User: Here is a 70-residue minibinder and its target, a zinc-binding protein from Methanoplanus.

Target: MTGNYIVTCSGVSSTGKLTTQAVNVFMHRNPGIFDGHFQISKPGITKDKAFLNAGNLLVIDGCSECCALKKLSASGCRDYLHIIATDAGILKRGMEDPNYSEIELLVGEIRNCCRKNL

Starting binder: QSLFEQFAELFARARDKEELEEVRAAFVAALRRLLGEQGDDDEEREWLRNNYYNYYRFLYYLGRERLARQ

The two are predicted to dock like this:
């Protein structure tokens, strides 16, 4: 299946929430770049037919634990692009809400990735 | 029209910061009533609560951004 898809960690930590919130903002501002968004934390996601058949993947992890990448790899061998929010200088702050500057920073990283690779 | 679709419309139509905060408070209260709070061990319910919490954060952020441009 062709198309571009985002896969987020979407955990409950500050950086996990950030992956979900930043992608929501990015896709709202940039309709048509990505055809869908999967949250790796959703129960049953690794058995979801749409997820298993999705085309090009951009994987966004909140931190270096790489929960999204690990679960993707466990579901099969697939090509992907990868962003780790903490590699961009965002700090993991327990279970706090991400602030808006962190959201904009990660949105910028997604945009840069798209510009270089799409 | 679902409850969350109704809230999305309310966030988009809020005319000022005070009205936006009223919508935010109403959403948080509704989320607590429908999905409960900490202590629910149902994995799907916990994920759903987090998902709608992130959805509210997104809608509120868009509302704040829109009003800041007026």
């Amino acid at each position: 299946m062709t198309g571009n898809y985002i896969v987020t960690c979407s955990g409950v930590s500050s950086t996990g929430k950030l992956t979900t919130q930043a992608v929501n903002v990015f896709m709202h501002r940039n309709p048509g770049i990505f055809d869908g968004h999967f949250q790796i934390s959703k129960p049953g996601i690794t058995k979801d037919k749409a997820f298993l058949n999705a085309g090009n993947l951009l994987v966004i992890d909140g931190c270096s634990e790489c929960c999204a990448l690990k679960k993707l790899s466990a579901s099969g061998c697939r090509d992907y692009l990868h962003i780790i929010a903490t590699d961009a200088g965002i700090l993991k702050r327990g279970m706090e809400d991400p602030n808006y500057s962190e959201i904009e920073l990660l949105v910028g990283e997604i945009r840069n990735c798209c510009r270089k690779n799409l | 029209q679902s409850l969350f679709e109704q809230f999305a419309e309310l966030f988009a139509r809020a005319r000022d910061k005070e009205e936006l905060e009223e919508v935010r408070a109403a959403f948080v209260a509704a989320l607590r009533r429908l999905l409960g709070e900490q202590g629910d061990d149902d994995e799907e319910r916990e994920w759903l609560r987090n998902n709608y919490y992130n959805y509210y954060r997104f809608l509120y952020y868009l509302g704040r951004e829109r009003l800041a441009r007026q």

How does the binder sit?

Model: All structures and outcomes here are computed predictions, not measurements. The binder lies against the target with its third helix. At one end, its Trp47 meets a target strand and loop around Gln39 and Pro43. In the middle, its Arg57 reaches target Gln21 and Asp97. Farther along, its Phe58, Tyr61, Leu62 and Glu65 face the target helices carrying Val25, His28, Arg29 and Glu104. The best design so far serves as the parent of each variant.

User: Take Gln1 to Arg, Asn51 to Asp and Phe58 to Tyr. Gln1 makes no lasting contact, Asn51 hydrogen-bonds to target Gln39, and Phe58 rests against target Asn24, Val25 and His28. Is this a better or a worse binder?

Model: A worse one, by prediction. Asp51 keeps the bond to Gln39, and Tyr58 keeps the packing and adds a hydrogen bond to His28. The contacts don't explain the decline, but they show that an extra hydrogen bond is no guarantee of improvement.

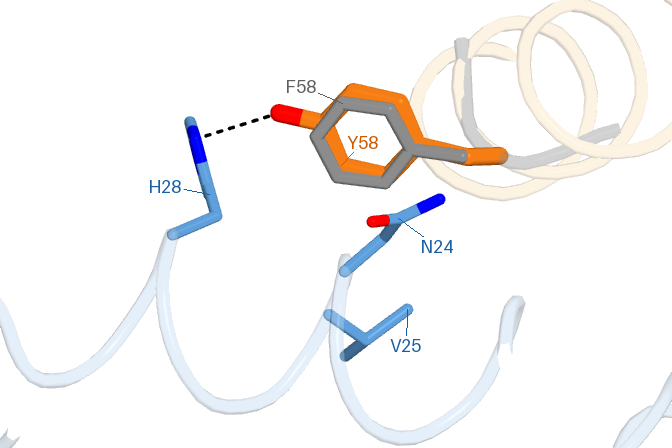
Binder Phe58 to Tyr beside target Asn24, Val25 and His28, with the old side chain gray, the new one orange and target residues blue. Here and below, any dashes link polar atoms that lie close in one sampled model; only those that persist from model to model count as bonds in the text.

User: Would Asn51 to Ser, Arg57 to Lys and Glu65 to Met tighten or loosen the grip? Asn51 bonds to target Gln39, and Glu65 pairs with target Arg29. Arg57 forms a salt bridge with target Asp97 and hydrogen-bonds to Gln21 and the Pro98 backbone.

Model: Loosen it greatly, the prediction says, leaving no reliable placement on the target. Lysine keeps the charge but lacks arginine's broad array of hydrogen-bond donors. That may matter, though the other mutations also disturb polar contacts.

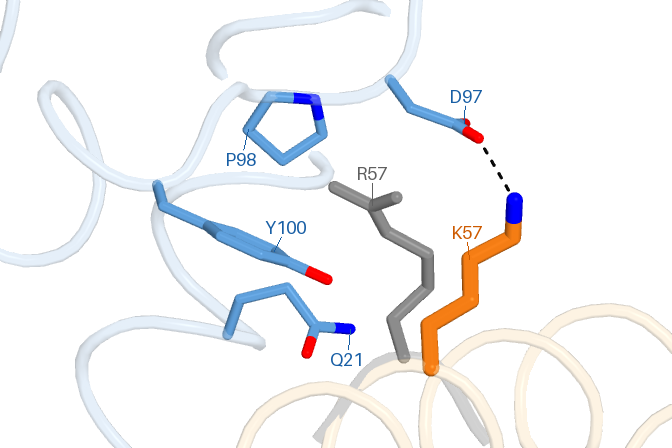
Binder Arg57 to Lys near target Gln21, Asp97 and Pro98.

User: Tell me whether Trp47 to Tyr, Phe58 to Ala and Gly63 to Ala leave binding better or worse. Trp47 lies across target Gln39, Ser41, Lys42 and Pro43, hydrogen-bonding to Gln39 and Ser41. Phe58 covers target Asn24, Val25 and His28, and Gly63 has no stable partner.

Model: Better, as modelled, and this becomes the parent. Tyr47 covers the same patch without the hydrogen bonds, Ala58 touches only Asn24, and binder Tyr61 gains packing against target Glu104. Less bulk may let the helix settle, and alanine favors a helix more than glycine does, but no single mutation can take the credit.

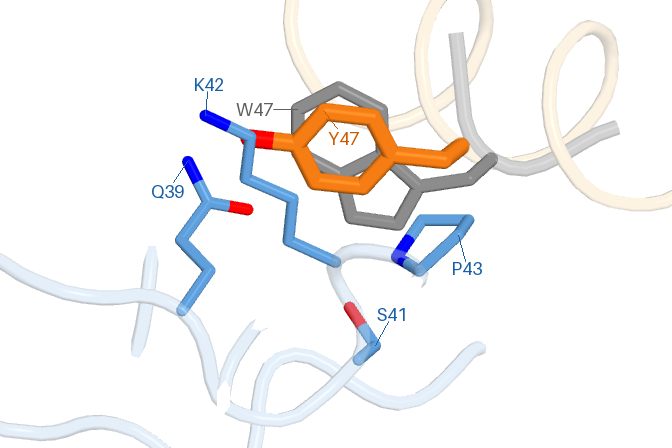
Binder Trp47 to Tyr against target Gln39, Ser41, Lys42 and Pro43.

User: How does Arg57 to Asn alone alter the interaction? The arginine still links target Gln21, Asp97 and Pro98.

Model: The predicted interaction is sharply diminished, with no dependable binding position. Asparagine is short and neutral, so it probably cannot span those partners, and it offers Asp97 no countercharge.

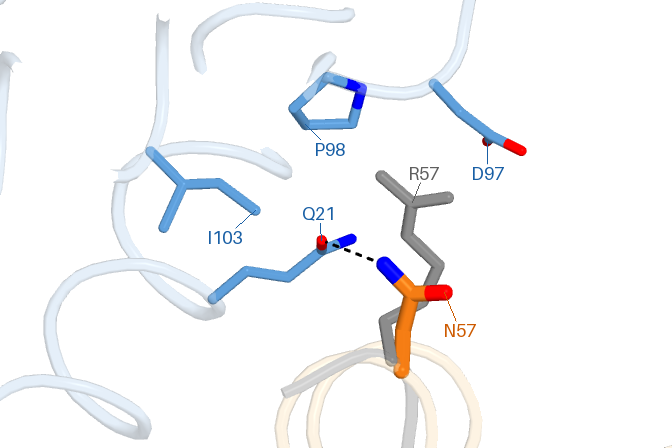
Binder Arg57 to Asn near target Gln21, Asp97 and Pro98.

User: Are Ala8 to Asp, Ala30 to Glu and Leu34 to Thr together an upgrade or a downgrade? They sit in the binder's first two helices, none in sustained contact with the target.

Model: A predicted upgrade, and all three carry forward. The new residues also stay off the target, yet binder Ala58 now touches target Gln21, and binder Tyr61 reaches target Ile103. A subtle shift in the helical bundle is possible, but the cause is unclear.

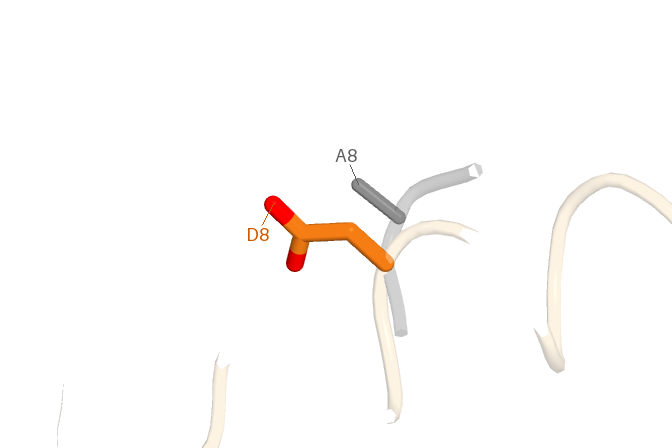
Binder Ala8 to Asp, with no target residue close enough to draw.

User: What happens with Glu44 to Asp, Tyr61 to Phe and Leu62 to Phe? Glu44 grazes target Pro43. Tyr61 nestles among target Val25, Tyr100, Ile103 and Glu104, hydrogen-bonding to the last, while Leu62 contacts Val25 and His28.

Model: Predicted binding falls steeply, and the complex becomes uncertain. Phe61 lacks the hydroxyl for Glu104, and Phe62 may fit poorly where leucine sat. Their effects can't be separated from each other or from Asp44.

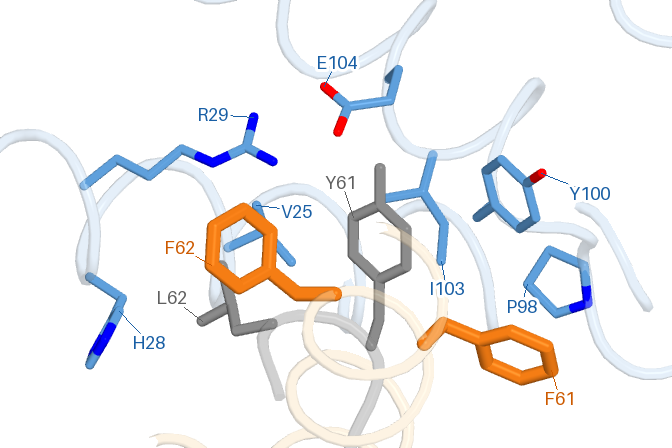
Binder Tyr61 to Phe and Leu62 to Phe near target Val25, His28, Tyr100 and Glu104.

User: Does Tyr56 to Ala make a better or a worse binder? Tyr56 is on the third helix but has no persistent target contact.

Model: A worse binder is predicted. Ala56 doesn't engage the target either, so the interface offers no explanation. The ring may help support the binder's own fold.

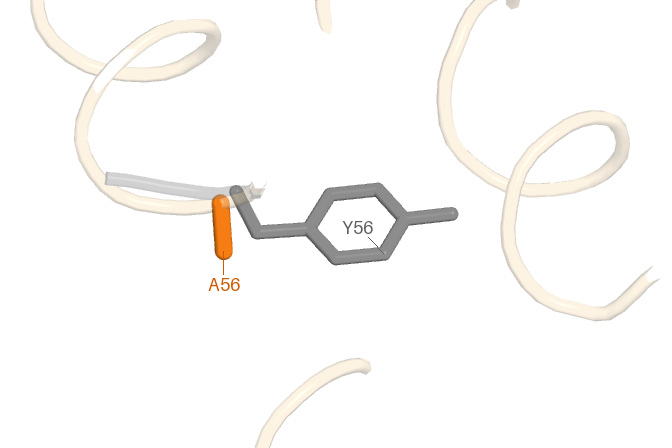
Binder Tyr56 to Ala, with no target residue within drawing range.

User: Would Tyr61 to Val, Leu62 to Glu and Glu65 to Gln tighten or loosen the hold? Tyr61 sits among target Val25, Tyr100, Ile103 and Glu104, and Leu62 against Val25 and His28. Glu65 pairs with Arg29 but lies near the like-charged Glu104.

Model: They are expected to loosen it. Glu62 forms a salt bridge with Arg29, and Gln65 hydrogen-bonds to Arg29 and Glu104. However, Val61 touches only Tyr100, and neither 61 nor 62 now covers Val25. The new polar contacts apparently don't repay the lost packing.

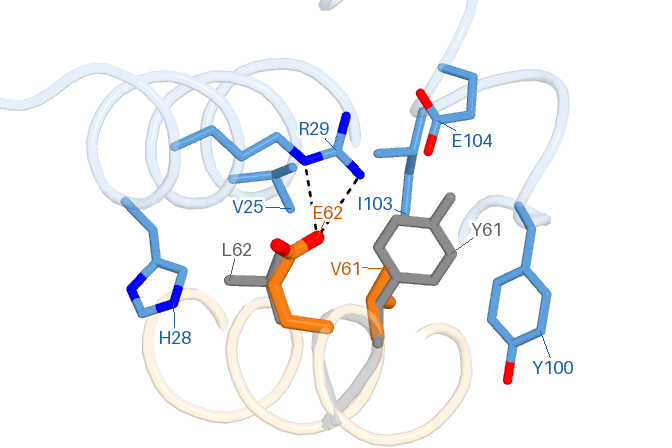
Binder Tyr61 to Val and Leu62 to Glu near target Val25, His28, Arg29 and Tyr100.

User: Does Glu44 to Tyr leave binding better or worse? The glutamate only brushes target Pro43.

Model: Much worse, by prediction. Tyr44 also just skims Pro43, while binder Tyr61, far along the helix, loses touch with target Ile103. These small changes don't account for so large a drop.

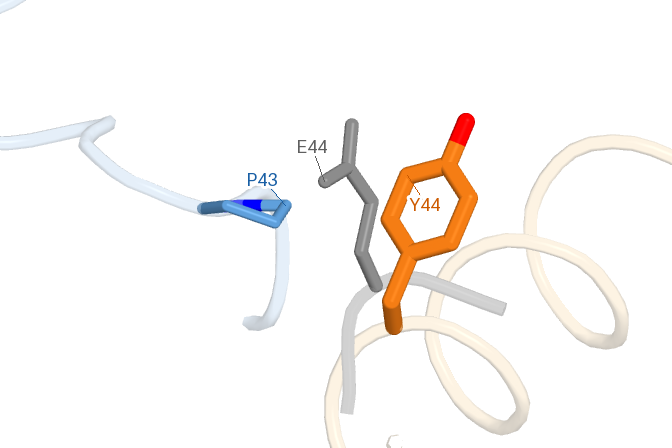
Binder Glu44 to Tyr beside target Pro43.

User: How do Arg57 to Leu, Tyr60 to Val and Tyr61 to Ile alter the interaction? Arg57 holds target Gln21, Asp97 and Pro98, Tyr60 grazes target Tyr100, and Tyr61 spans Val25, Tyr100, Ile103 and Glu104.

Model: It is heavily diminished in the prediction, which finds no convincing arrangement. These aliphatic side chains can supply neither the salt bridge to Asp97 nor the hydrogen bond to Glu104, so greasiness alone seems a poor substitute.

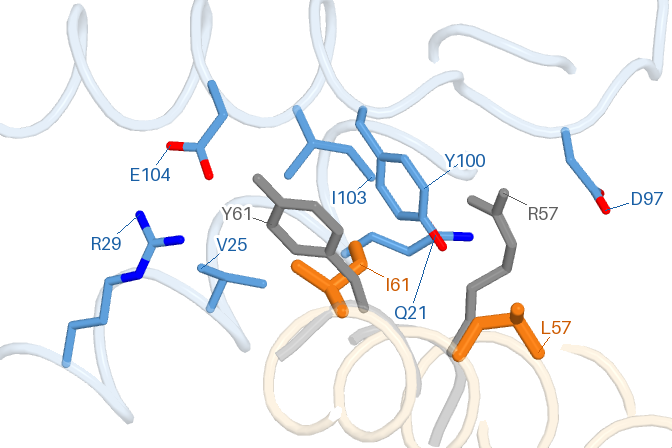
Binder Arg57 to Leu and Tyr61 to Ile near target Gln21, Val25, Asp97 and Glu104.

User: Upgrade or downgrade for Tyr47 to Glu, Asn50 to Ala and Tyr53 to Leu? Tyr47 covers target Gln39, Ser41, Lys42 and Pro43. Asn50 lightly meets Val12 and Gln39, and Tyr53 leans on Asp97 and hydrogen-bonds to it.

Model: A large predicted downgrade, with the binder's position left in doubt. Losing both rings plausibly removes broad packing at one site and a hydrogen bond at the other, though each mutation's share is unknown.

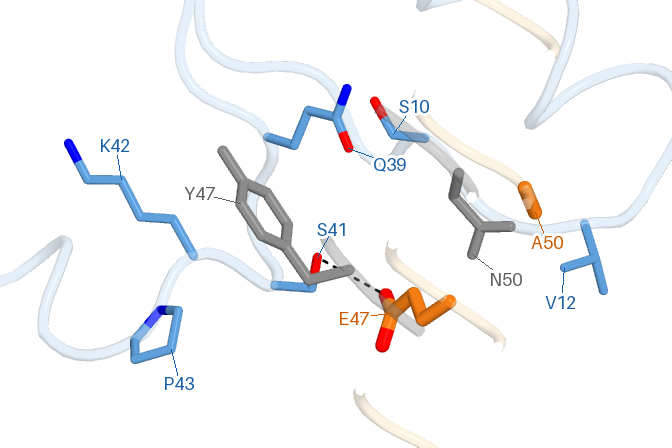
Binder Tyr47 to Glu and Asn50 to Ala near target Val12, Gln39, Ser41 and Pro43.

User: What happens to binding with just Leu62 to Thr? The leucine lies against target Val25 and His28.

Model: It likely goes far down, and no trustworthy complex is predicted. Threonine is shorter, more polar and less suited to a helix, so it probably leaves that patch poorly covered.

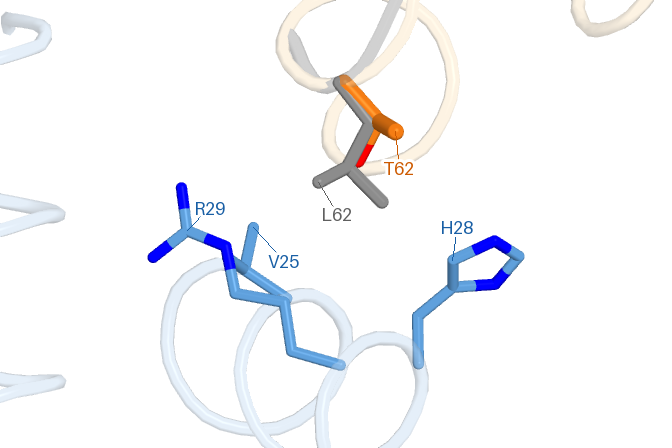
Binder Leu62 to Thr, overlaid on the parent's pose, near target Val25, His28 and Arg29.

User: Does Tyr53 to Val give a better or a worse binder? The tyrosine rests on target Asp97 and hydrogen-bonds to it.

Model: A worse one, computationally. Val53 keeps no lasting hold on the target, presumably because it has neither the reach nor the hydroxyl to meet Asp97.

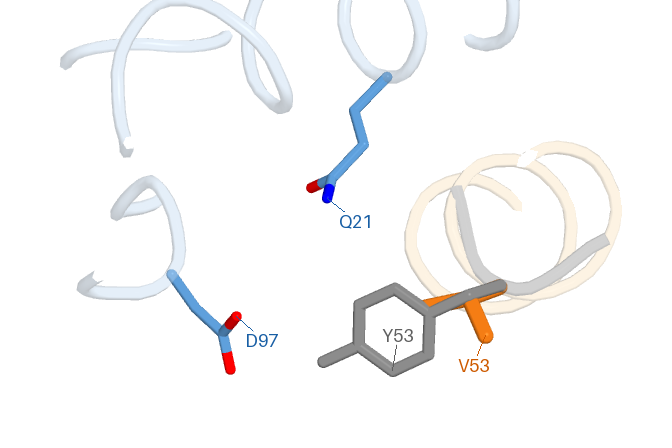
Binder Tyr53 to Val near target Gln21 and Asp97.

User: Would Tyr47 to Gly, Arg57 to Glu and Ala58 to Leu tighten or loosen the grip? Tyr47 covers the target patch from Gln39 to Pro43, Arg57 ties together Gln21, Asp97 and Pro98, and Ala58 sits against Gln21 and Asn24.

Model: The modelled grip loosens drastically, and no credible placement remains. Glycine removes the ring, glutamate would face the like-charged Asp97, and leucine may crowd the target helix. Any of these could contribute.

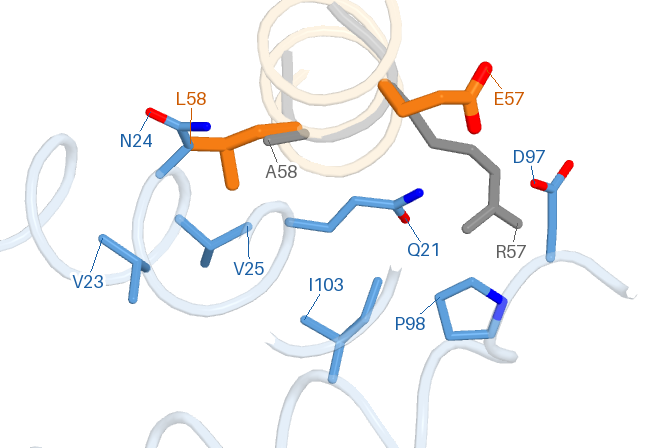
Binder Arg57 to Glu and Ala58 to Leu, overlaid on the parent's pose, near target Gln21, Asn24 and Asp97.

User: Tell me whether Arg64 to Leu leaves binding better or worse. The arginine makes only glancing contact with target Tyr100.

Model: Better, according to the prediction, so Leu64 joins the parent. It settles against Tyr100, where a compact nonpolar side chain probably suits the ring better than a long, flexible, charged one.

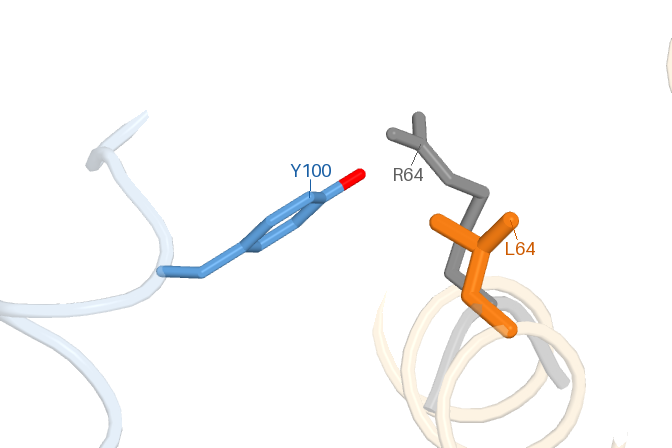
Binder Arg64 to Leu beside target Tyr100.

User: How do Val23 to Thr, Glu44 to Tyr and Arg57 to Asn alter the interaction? Val23, in the second helix, has no regular target contact. Glu44 grazes target Pro43, and Arg57 engages Gln21, Asp97 and Pro98.

Model: The predicted interaction is diminished. Tyr44 now lies against Pro43, but binder Tyr47 loses target Ser41, and Asn57 retains only packing with Gln21. The missing salt bridge is a likely cost. The contacts don't settle why the drop is milder than for Tyr44 or Asn57 alone in earlier parents.

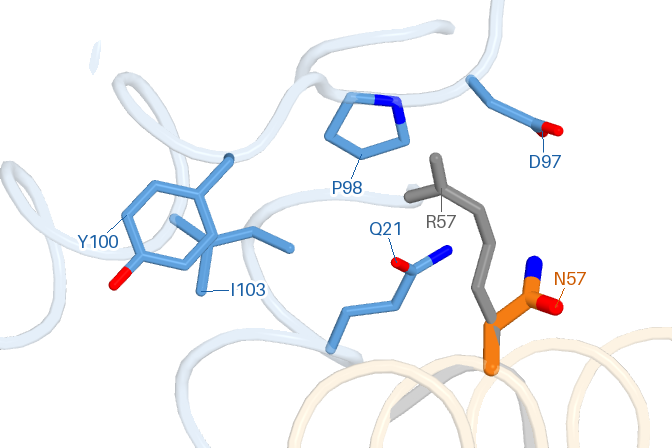
Binder Arg57 to Asn, from the Thr23 variant, near target Gln21, Asp97 and Pro98.

User: And is Ala26 to Arg, with Glu44 to Tyr and Arg57 to Asn, an upgrade or a downgrade? Ala26 also sits in the second helix without a target partner, and the other two start from the contacts just described.

Model: A severe downgrade, as computed. Arg26 stays off the target, Tyr44 scarcely meets Pro43, and Asn57 only brushes Gln21. Losing the arginine's network again looks costly, though the gap between this variant and the previous one has no clear cause.

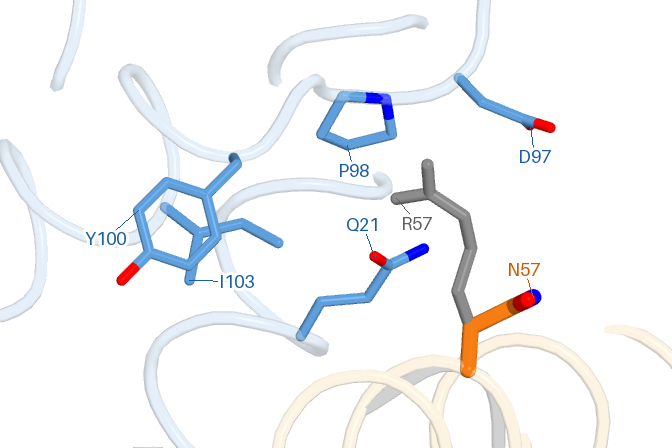
Binder Arg57 to Asn, from the Arg26 variant, near target Gln21, Asp97 and Pro98.

User: What happens with Glu44 to Arg, at that light contact with target Pro43?

Model: Predicted binding stays about level, so the parent keeps Glu44. Arg44 hydrogen-bonds to the Pro43 backbone, but such a bond at the rim may gain little over one to water.

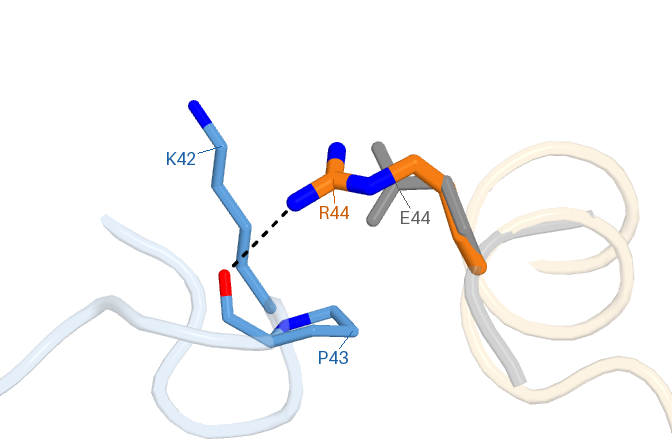
Binder Glu44 to Arg near target Lys42 and Pro43.

User: Which design comes out best overall?

Model: The Leu64 variant, which also carries Asp8, Glu30, Thr34, Tyr47, Ala58 and Ala63. It is predicted to bind far better than the start, with a confidently modelled interface.

Final binder: QSLFEQFDELFARARDKEELEEVRAAFVAELRRTLGEQGDDDEEREYLRNNYYNYYRALYYLALERLARQ

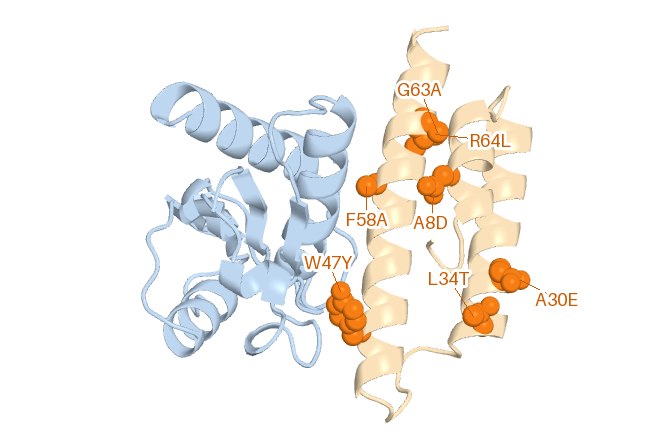
The final complex, with the target pale blue, the binder pale orange and side chains that differ from the start as orange spheres.

User: So what does this target want from a binder?

Model: The predictions favor one helix combining a polar center with nonpolar and aromatic packing on either side. At the center, they favor binder Arg57 for target Gln21, Asp97 and the Pro98 backbone, with Tyr53 also bonding to Asp97. Every variant replacing either fares worse.

Toward the helix's end, they favor binder Leu62 against target Val25 and His28, and Leu64 against Tyr100. Binder Tyr61, set between the target helices and bonding to Glu104, also looks important, as do an aromatic at 47 and a small residue at 58, though those positions only change alongside others. Binder Asn51, Asn54 and Glu65 keep polar links to target Gln39, Gln21 and Arg29, respectively.

The predictions argue against shortening or neutralizing Arg57, making 62 polar, stripping the ring from 53 or 56, and putting tyrosine at 44. They also caution against trading close packing for extra polar contacts, or assuming that residues away from the target are free to change.